Q: The target is a YceI family protein from Streptomyces: MTTKALPAAALPPPPPPAGPDWLPRPGAYTAAPDRCIVELTGRIGPLVTLRRRLVAADASLTVTPEPEHCALSLELTGRPLHGARFTFVSTAIASEDHGSRLTAAGDLALRDGPPTPAVLALRVVERTDDELLVLGVLRLPYRPLHRATGLTLPRTRPADRVRLLVAAEFTCPA

The starting design is a 68-residue minibinder: MDEEVRRAFRIFARLVKRGEDDLDILSAAFYLLYDDFKDEYRRKFGDRRPNRDTIREFRRDLRRELDR

In silico complex, binder last:
């Protein structure tokens, strides 16, 4: 007598334990201007030659159950930009380490210039069910930045030395 | 001011525990809230690349300074 295998009625085995989930509940998150610190930095080798605090006129993060469908946008202004507005709008987000490490590919627009591809590297460092604190770094293209703001750096490799540093606390309205 | 430094310290410690060694990311935690973090790291460790051991040592030293 051959015993026919019974249909599998058991639930699939649980996945291995994972680290904490760093993304909060899905929703529309914003960071108020006083909860978002953005700084433009520039260097020549080890020498910091530029440090300017910017204002986040708008900072929005849409959190979805699937991290790759999240969307991020920033609108930056401030005296160092001389009336220009810088905008970053993500087009794709990659998630690693259970959402604590995000990479946002997107389009950077500087005042009157055409959109330029840019990558915002992000880390989620604190979160609750409806809040998260995010750190970010974005490398800026030199020529569009110079054209938009008049920012001048030494002629050797200035693009490798200009970054936006971001610290933003996003909250989801009730 | 002490609360801003304490918050930056907690964020820094969390990044170190997760193995973060990108100085620009670490600088965002401290430089935006505490401008001299990156220079202070290099004063203690020179040009050595950050790793879990140097960052944990730096965290310990910074905590000791905050507790004085």
């Amino acid at each position: 007598m051959t015993t026919k295998a019974l249909p599998a009625a058991a639930l699939p085995p649980p996945p291995p334990p994972a680290g904490p989930d760093w993304l909060p509940r899905p929703g529309a998150y914003t960071a108020a201007p006083d909860r978002c610190i953005v700084e433009l930095t520039g260097r020549i080798g080890p020498l910091v030659t530029l440090r300017r605090r910017l204002v986040a006129a708008d900072a929005s993060l849409t959190v979805t159950p699937e991290p790759e469908h999240c969307a991020l946008s920033l609108e930056l202004t401030g005296r160092p930009l001389h009336g220009a507005r810088f905008t970053f709008v993500s087009t794709a987000i990659a998630s690693e380490d259970h959402g604590s490490r995000l990479t946002a590919a997107g389009d950077l627009a500087l005042r009157d210039g055409p959109p330029t591809p840019a990558v915002l590297a992000l880390r989620v460092v604190e979160r609750t069910d409806d809040e998260l604190l995010v750190l970010g770094v974005l490398r800026l293209p030199y020529r569009p930045l110079h054209r938009a703001t008049g920012l001048t750096l030494p002629r050797t490799r200035p693009a490798d030395r200009v970054r936006l540093l971001v610290a933003a606390e996003f909250t989801c309205p009730a | 001011m002490d609360e801003e430094v304490r918050r930056a310290f907690r964020i820094f410690a969390r990044l170190v525990k997760r193995g973060e060694d990108d100085l620009d990311i670490l600088s965002a935690a401290f430089y935006l809230l505490y401008d001299d973090f990156k220079d202070e790291y290099r004063r203690k460790f020179g040009d050595r690349r950050p790793n879990r051991d140097t960052i944990r040592e730096f965290r310990r030293d910074l905590r000791r300074e905050l507790d004085r």

How does it sit on the target?

A: Every structure and verdict on binding here comes from prediction, and none from measurement. The binder lays two helices across the target's strands. On helix 1, I11 and L15 rest on target V125, while R7 and R14 form salt bridges with target E169 and E126. On helix 2, I25, A28 and L32 cover a patch that includes target V137, L165 and A167. The binder's E20, D24 and D35 pair with target R123, R163 and R51. This is our first baseline, the design each mutant is made from and compared with until a better one replaces it.

Q: Binder R18 hydrogen-bonds to the backbone of target V124, and E20 pairs with target R123. Do R18->Q and E20->R leave binding better or worse?

A: Worse, by prediction, and the mutant has no reliable placement. Putting a positive charge beside target R123 probably hurts, though the loss of binder R18 may also matter.

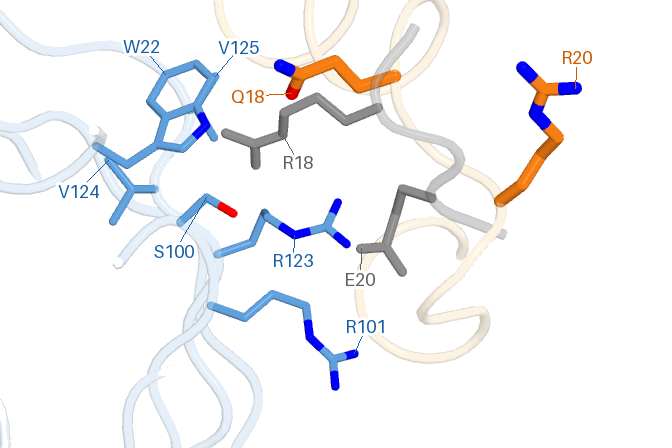
R18->Q and E20->R near target R101, R123 and V124, with old side chains gray, new ones orange and target residues blue. Dashes in these pictures mark polar contacts in a single prediction; a bond that most other predictions lack is treated as absent in the text.

Q: On helix 1, R7 pairs with target E169 but lies near target R35, and I11 touches target V125 and L133. With R7->F and I11->V, would the binder hold on more firmly?

A: Yes, it is predicted to, and this becomes the baseline. The binder shifts, with F7 settling against target R35, I37, L133, A167, A168 and E169, and V11 against L133. Trading a repelled charge for a ring on a partly nonpolar patch is a plausible cause, but neither mutation is tested alone.

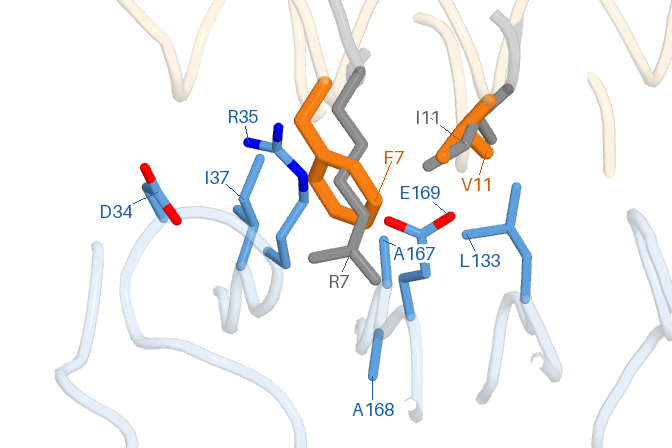
R7->F and I11->V near target I37, L133 and A167, with the old binder laid onto the new pose.

Q: Binder E3 touches target D34 and pairs with target R35, while D22, in a loop, has no lasting contact. Does the mutant with E3->V and D22->L lose or gain affinity?

A: It loses a great deal of predicted affinity, and no dependable pose emerges. Removing two acids may be costly against an arginine-rich surface, but their shares cannot be separated.

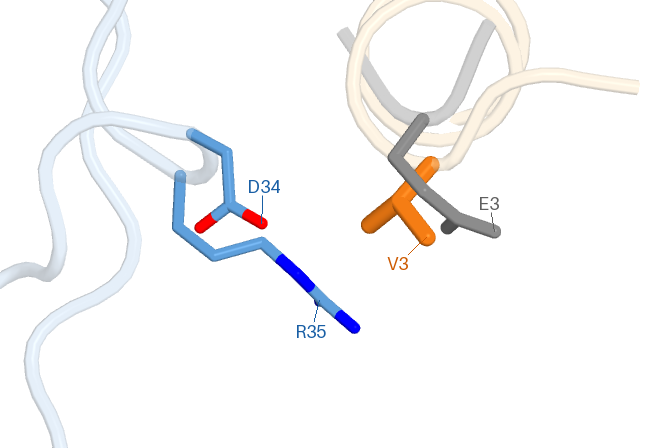
E3->V beside target D34 and R35.

Q: Binder L15 rests on target V125, and the backbone of L32 now hydrogen-bonds to target R53. Do L15->M and L32->M weaken or strengthen the grip?

A: They weaken the modelled grip sharply, leaving the binder's position uncertain. Methionine is also nonpolar, but longer and more flexible, so one or both sites may depend on leucine's shape.

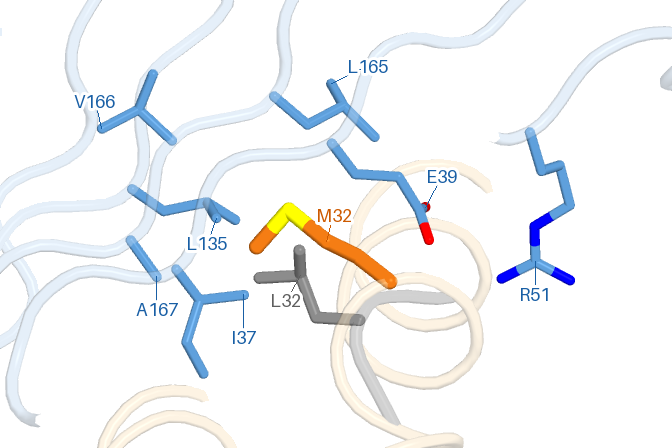
L32->M among target I37, L165 and A167.

Q: S27, on helix 2, makes no steady contact with the target. Is binding better or worse with S27->D?

A: It is computed to be worse, so serine stays. No trustworthy pose results, and the contacts do not explain the loss.

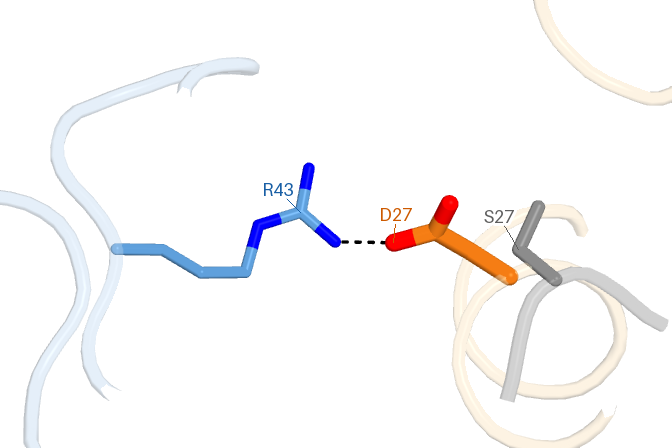
S27->D near target R43.

Q: Binder Y34, in the loop after helix 2, only grazes target R51. Would Y34->D give a firmer hold?

A: Yes, a firmer hold is predicted, and the mutation joins the baseline. The new aspartate has no steady partner, although binder A28 now reaches target L135. An acid may suit the positive surroundings, but no direct contact accounts for the gain.

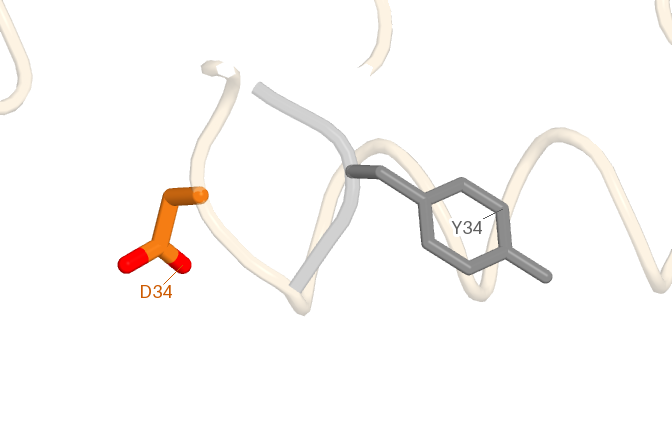
Y34->D with the old binder laid onto the new pose and no target residue close enough to draw.

Q: Binder F7 lies against target R35, I37, L133 and A167 through E169. Does F7->L lose or gain affinity?

A: Neither, as predicted affinity is about equal, and the baseline keeps F7. Leucine retains target R35, I37 and L133, while binder R10 gains a salt bridge to target E126. A sizeable nonpolar side chain seems to suffice here, aromatic or not.

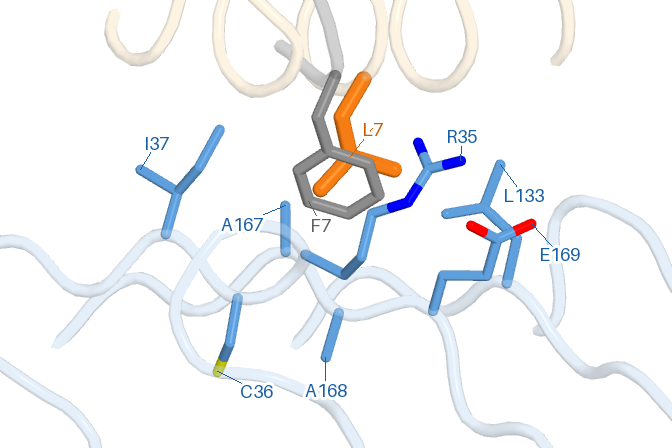
F7->L among target R35, I37, L133 and A167.

Q: Binder E3 touches target D34, and R14 pairs with target E126. Do E3->R and R14->F weaken or strengthen the grip?

A: They greatly weaken the expected grip, and the binder cannot be placed with confidence. Phenylalanine cannot keep the salt bridge, and the new arginine may repel target R35. Either could be responsible.

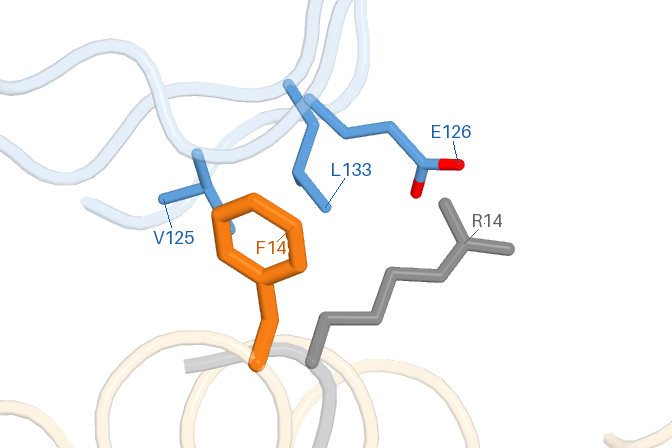
R14->F beside target V125, E126 and L133.

Q: Y31, on helix 2, just brushes target E39 and R51. Does Y31->D leave binding better or worse?

A: Better in the prediction, making this the new baseline. D31 forms salt bridges with target R43 and R163. The likely reason is that a ring doing little gives way to a small acid that engages two arginines at once.

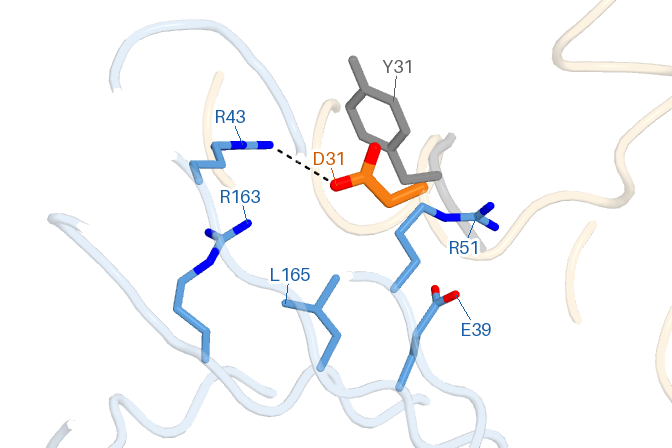
Y31->D near target E39, R43, R51 and R163.

Q: Binder R49 sits in a loop near the like charge of target R43. Would the binder hold more firmly with R49->P?

A: No, the modelled hold is about as firm as before, and R49 stays. Proline makes no lasting target contact. The repulsion it removes was probably minor.

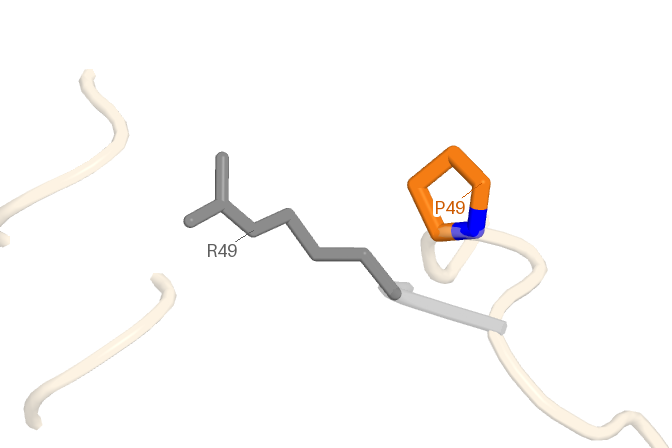
R49->P with the old binder laid onto the new pose and no target residue within drawing range.

Q: A8, on helix 1, scarcely reaches target I37, and binder S27 still has no steady partner. Does combining A8->R with S27->D lose or gain affinity?

A: It gains predicted affinity, and both enter the baseline. R8 lies on target I37 and pairs with target E39, despite nearby R51 and R53. D27 bridges to target R43 and R163. Since S27->D alone hurt an earlier baseline, either R8 outweighs it or the acid fits better in the changed binder.

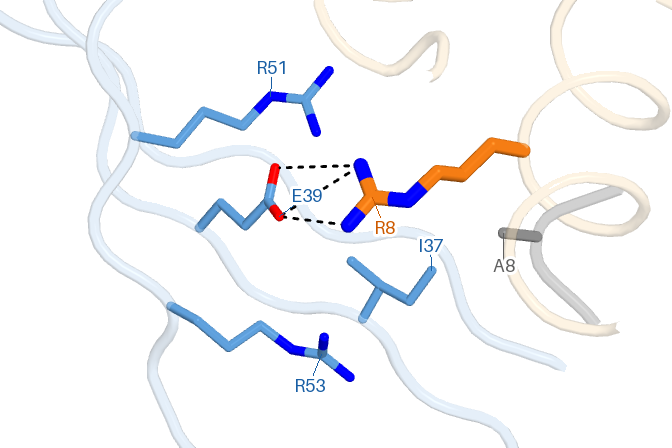
A8->R among target I37, E39, R51 and R53.

Q: With binder R8 now touching target I37 and pairing with E39, does R8->L weaken or strengthen the grip?

A: It weakens the computed grip. Leucine still touches target I37, but the salt bridge is gone, and binder Y41 and R42 lose target L47. This suggests that arginine's charge contributes beyond its packing.

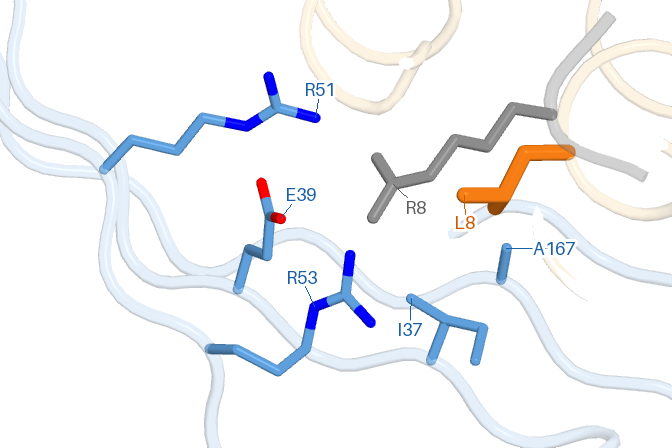
R8->L beside target I37 and E39.

Q: Binder D34 makes only glancing contact with target R51. Is binding better or worse after the reversal D34->Y?

A: Predicted binding is worse. Tyrosine finds no stable partner, and neighbouring binder D35 loses its salt bridge to target R51. Both directions of the swap favor aspartate, perhaps through overall charge or the shape of the loop.

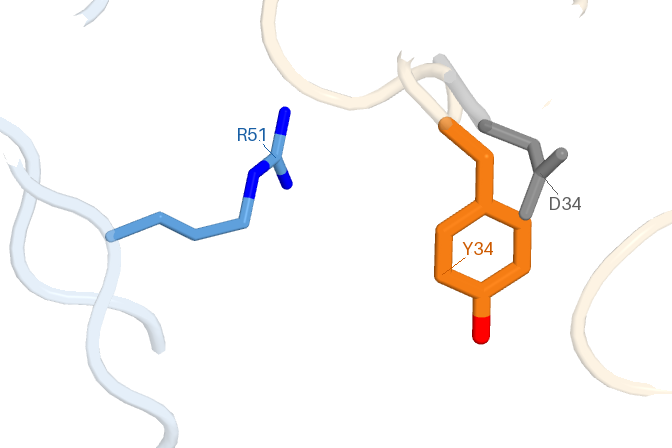
Binder mutation D34->Y near target R51.

Q: In a binder loop, D47 skims target P46 and L47, and P50 rests on that same leucine. Would D47->K with P50->S hold the target more firmly?

A: No, less firmly, according to the prediction. Neither new residue keeps a steady contact, and binder Y41 also leaves target L47. Losing proline's packing and stiffness could explain it, as could adding positive charge.

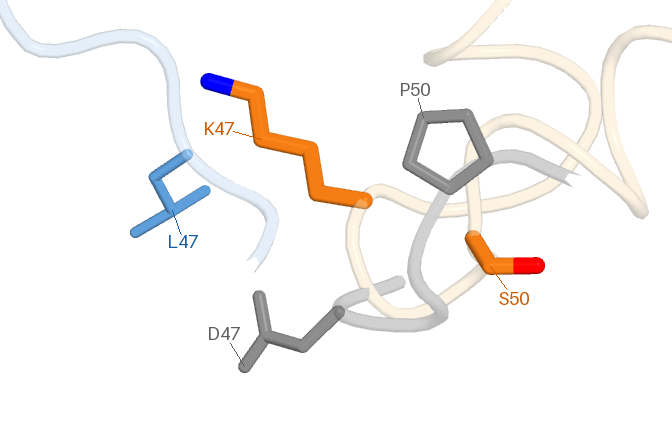
Binder mutations P50->S and D47->K beside target L47.

Q: Binder R8 contacts target I37 and E39, and D24, on helix 2, now pairs with target R139. Do R8->L and D24->E together lose or gain affinity?

A: They lose predicted affinity. The longer E24 reaches both target R139 and R163 and touches V137, but L8 cannot pair with target E39, and binder D31 loses its bridge to R163. R8->L already hurts alone, so the effect of D24->E remains unclear.

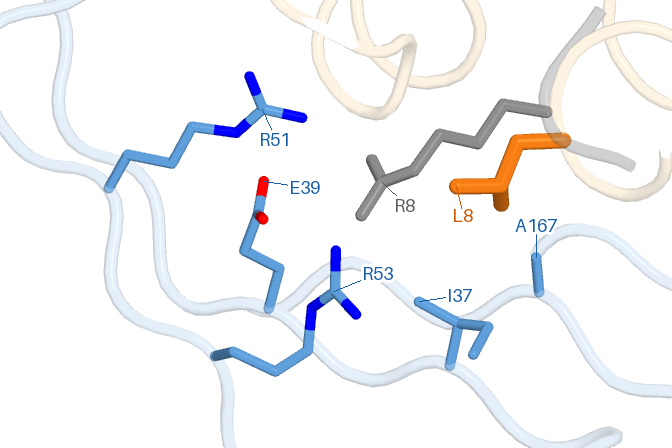
R8->L near target I37, E39, R51 and R53.

Q: Binder L33, just past helix 2, makes a backbone hydrogen bond to target R51. Does L33->P weaken or strengthen the grip?

A: It is expected to weaken it. Both P33 and binder L32 lack their former backbone bonds to target R51. Proline has no amide hydrogen and restricts the chain, which probably disturbs the geometry those bonds need.

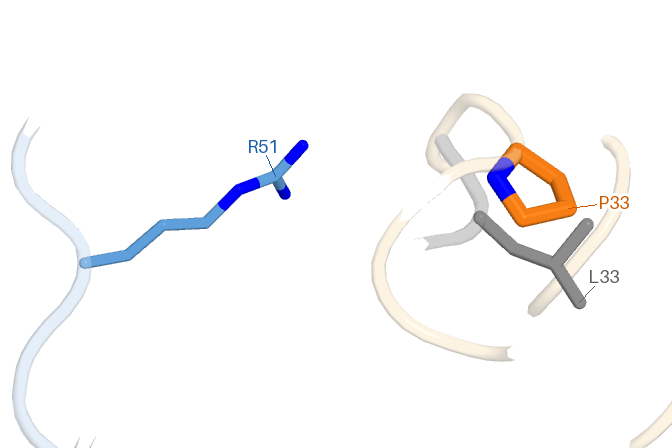
L33->P beside target R51.

Q: Binder R10 pairs with target E126 and touches L133, close to target R35. Binder L32 touches target A167 and bonds through its backbone to R51. Do R10->Y and L32->E leave binding better or worse?

A: Far worse, as modelled, and the pose moves. Y10 hydrogen-bonds to target E126 and touches L11, P12 and L133. E32 pairs with target R51 but sits against the like-charged E39. That repulsion on a partly nonpolar patch, or the lost R10 salt bridge, may outweigh the new contacts.

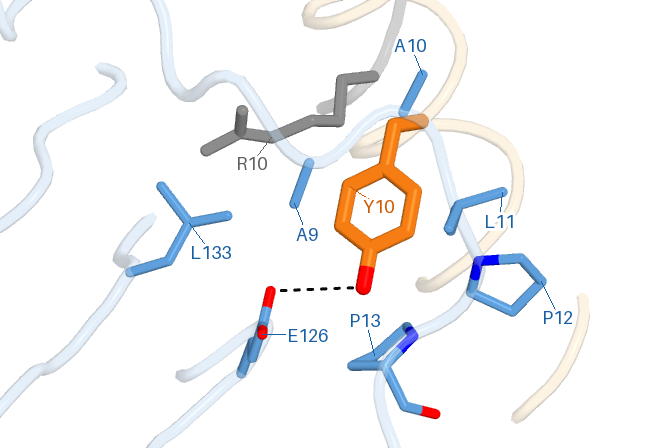
R10->Y near target L11, P12, E126 and L133.

Q: Which design comes out best overall?

A: The baseline carrying R7->F, A8->R, I11->V, S27->D, Y31->D and Y34->D. It is predicted to bind far better than the start, with a confidently modelled interface. Its sequence is: MDEEVRFRFRVFARLVKRGEDDLDILDAAFDLLDDDFKDEYRRKFGDRRPNRDTIREFRRDLRRELDR

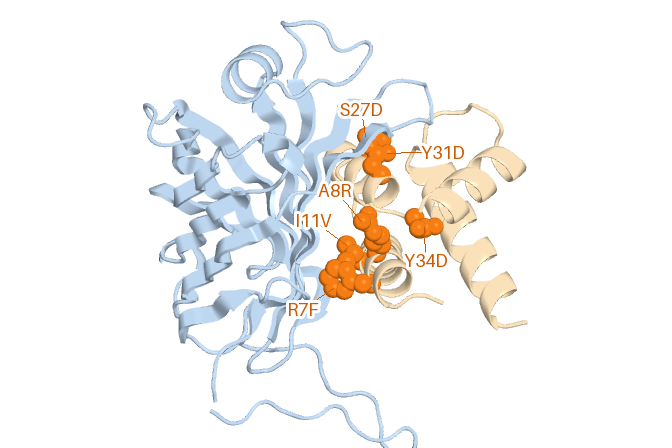
The whole final complex, with the target pale blue, the binder pale orange and side chains that differ from the start as orange spheres.

Q: What does this target want from a binder?

A: The predictions favor a nonpolar centre bordered by matched charges. Binder position 7 suits phenylalanine or leucine against target I37 and L133, while binder V11, L15, A28 and L32 cover the neighbouring strands. Position 8 does better with arginine, which reaches target E39, than with leucine. Binder R10 and R14 both pair with target E126.

Elsewhere the predictions favor acids facing the target's arginines, most clearly binder D31 against R43 and R163. Binder E20, D22, D24 and D35 make similar pairs, and aspartate at binder position 34 seems to help indirectly. D27 also forms salt bridges in the best design, but it hurt when introduced alone, so an added acid is no guarantee.

The predictions disfavor proline at binder position 33, where the backbone engages target R51. Paired mutations give less certain warnings against reversing the charge at binder position 3 or 20, removing arginine at 10 or 14, replacing leucine at 15 or 32, and altering the loop that rests on target L47.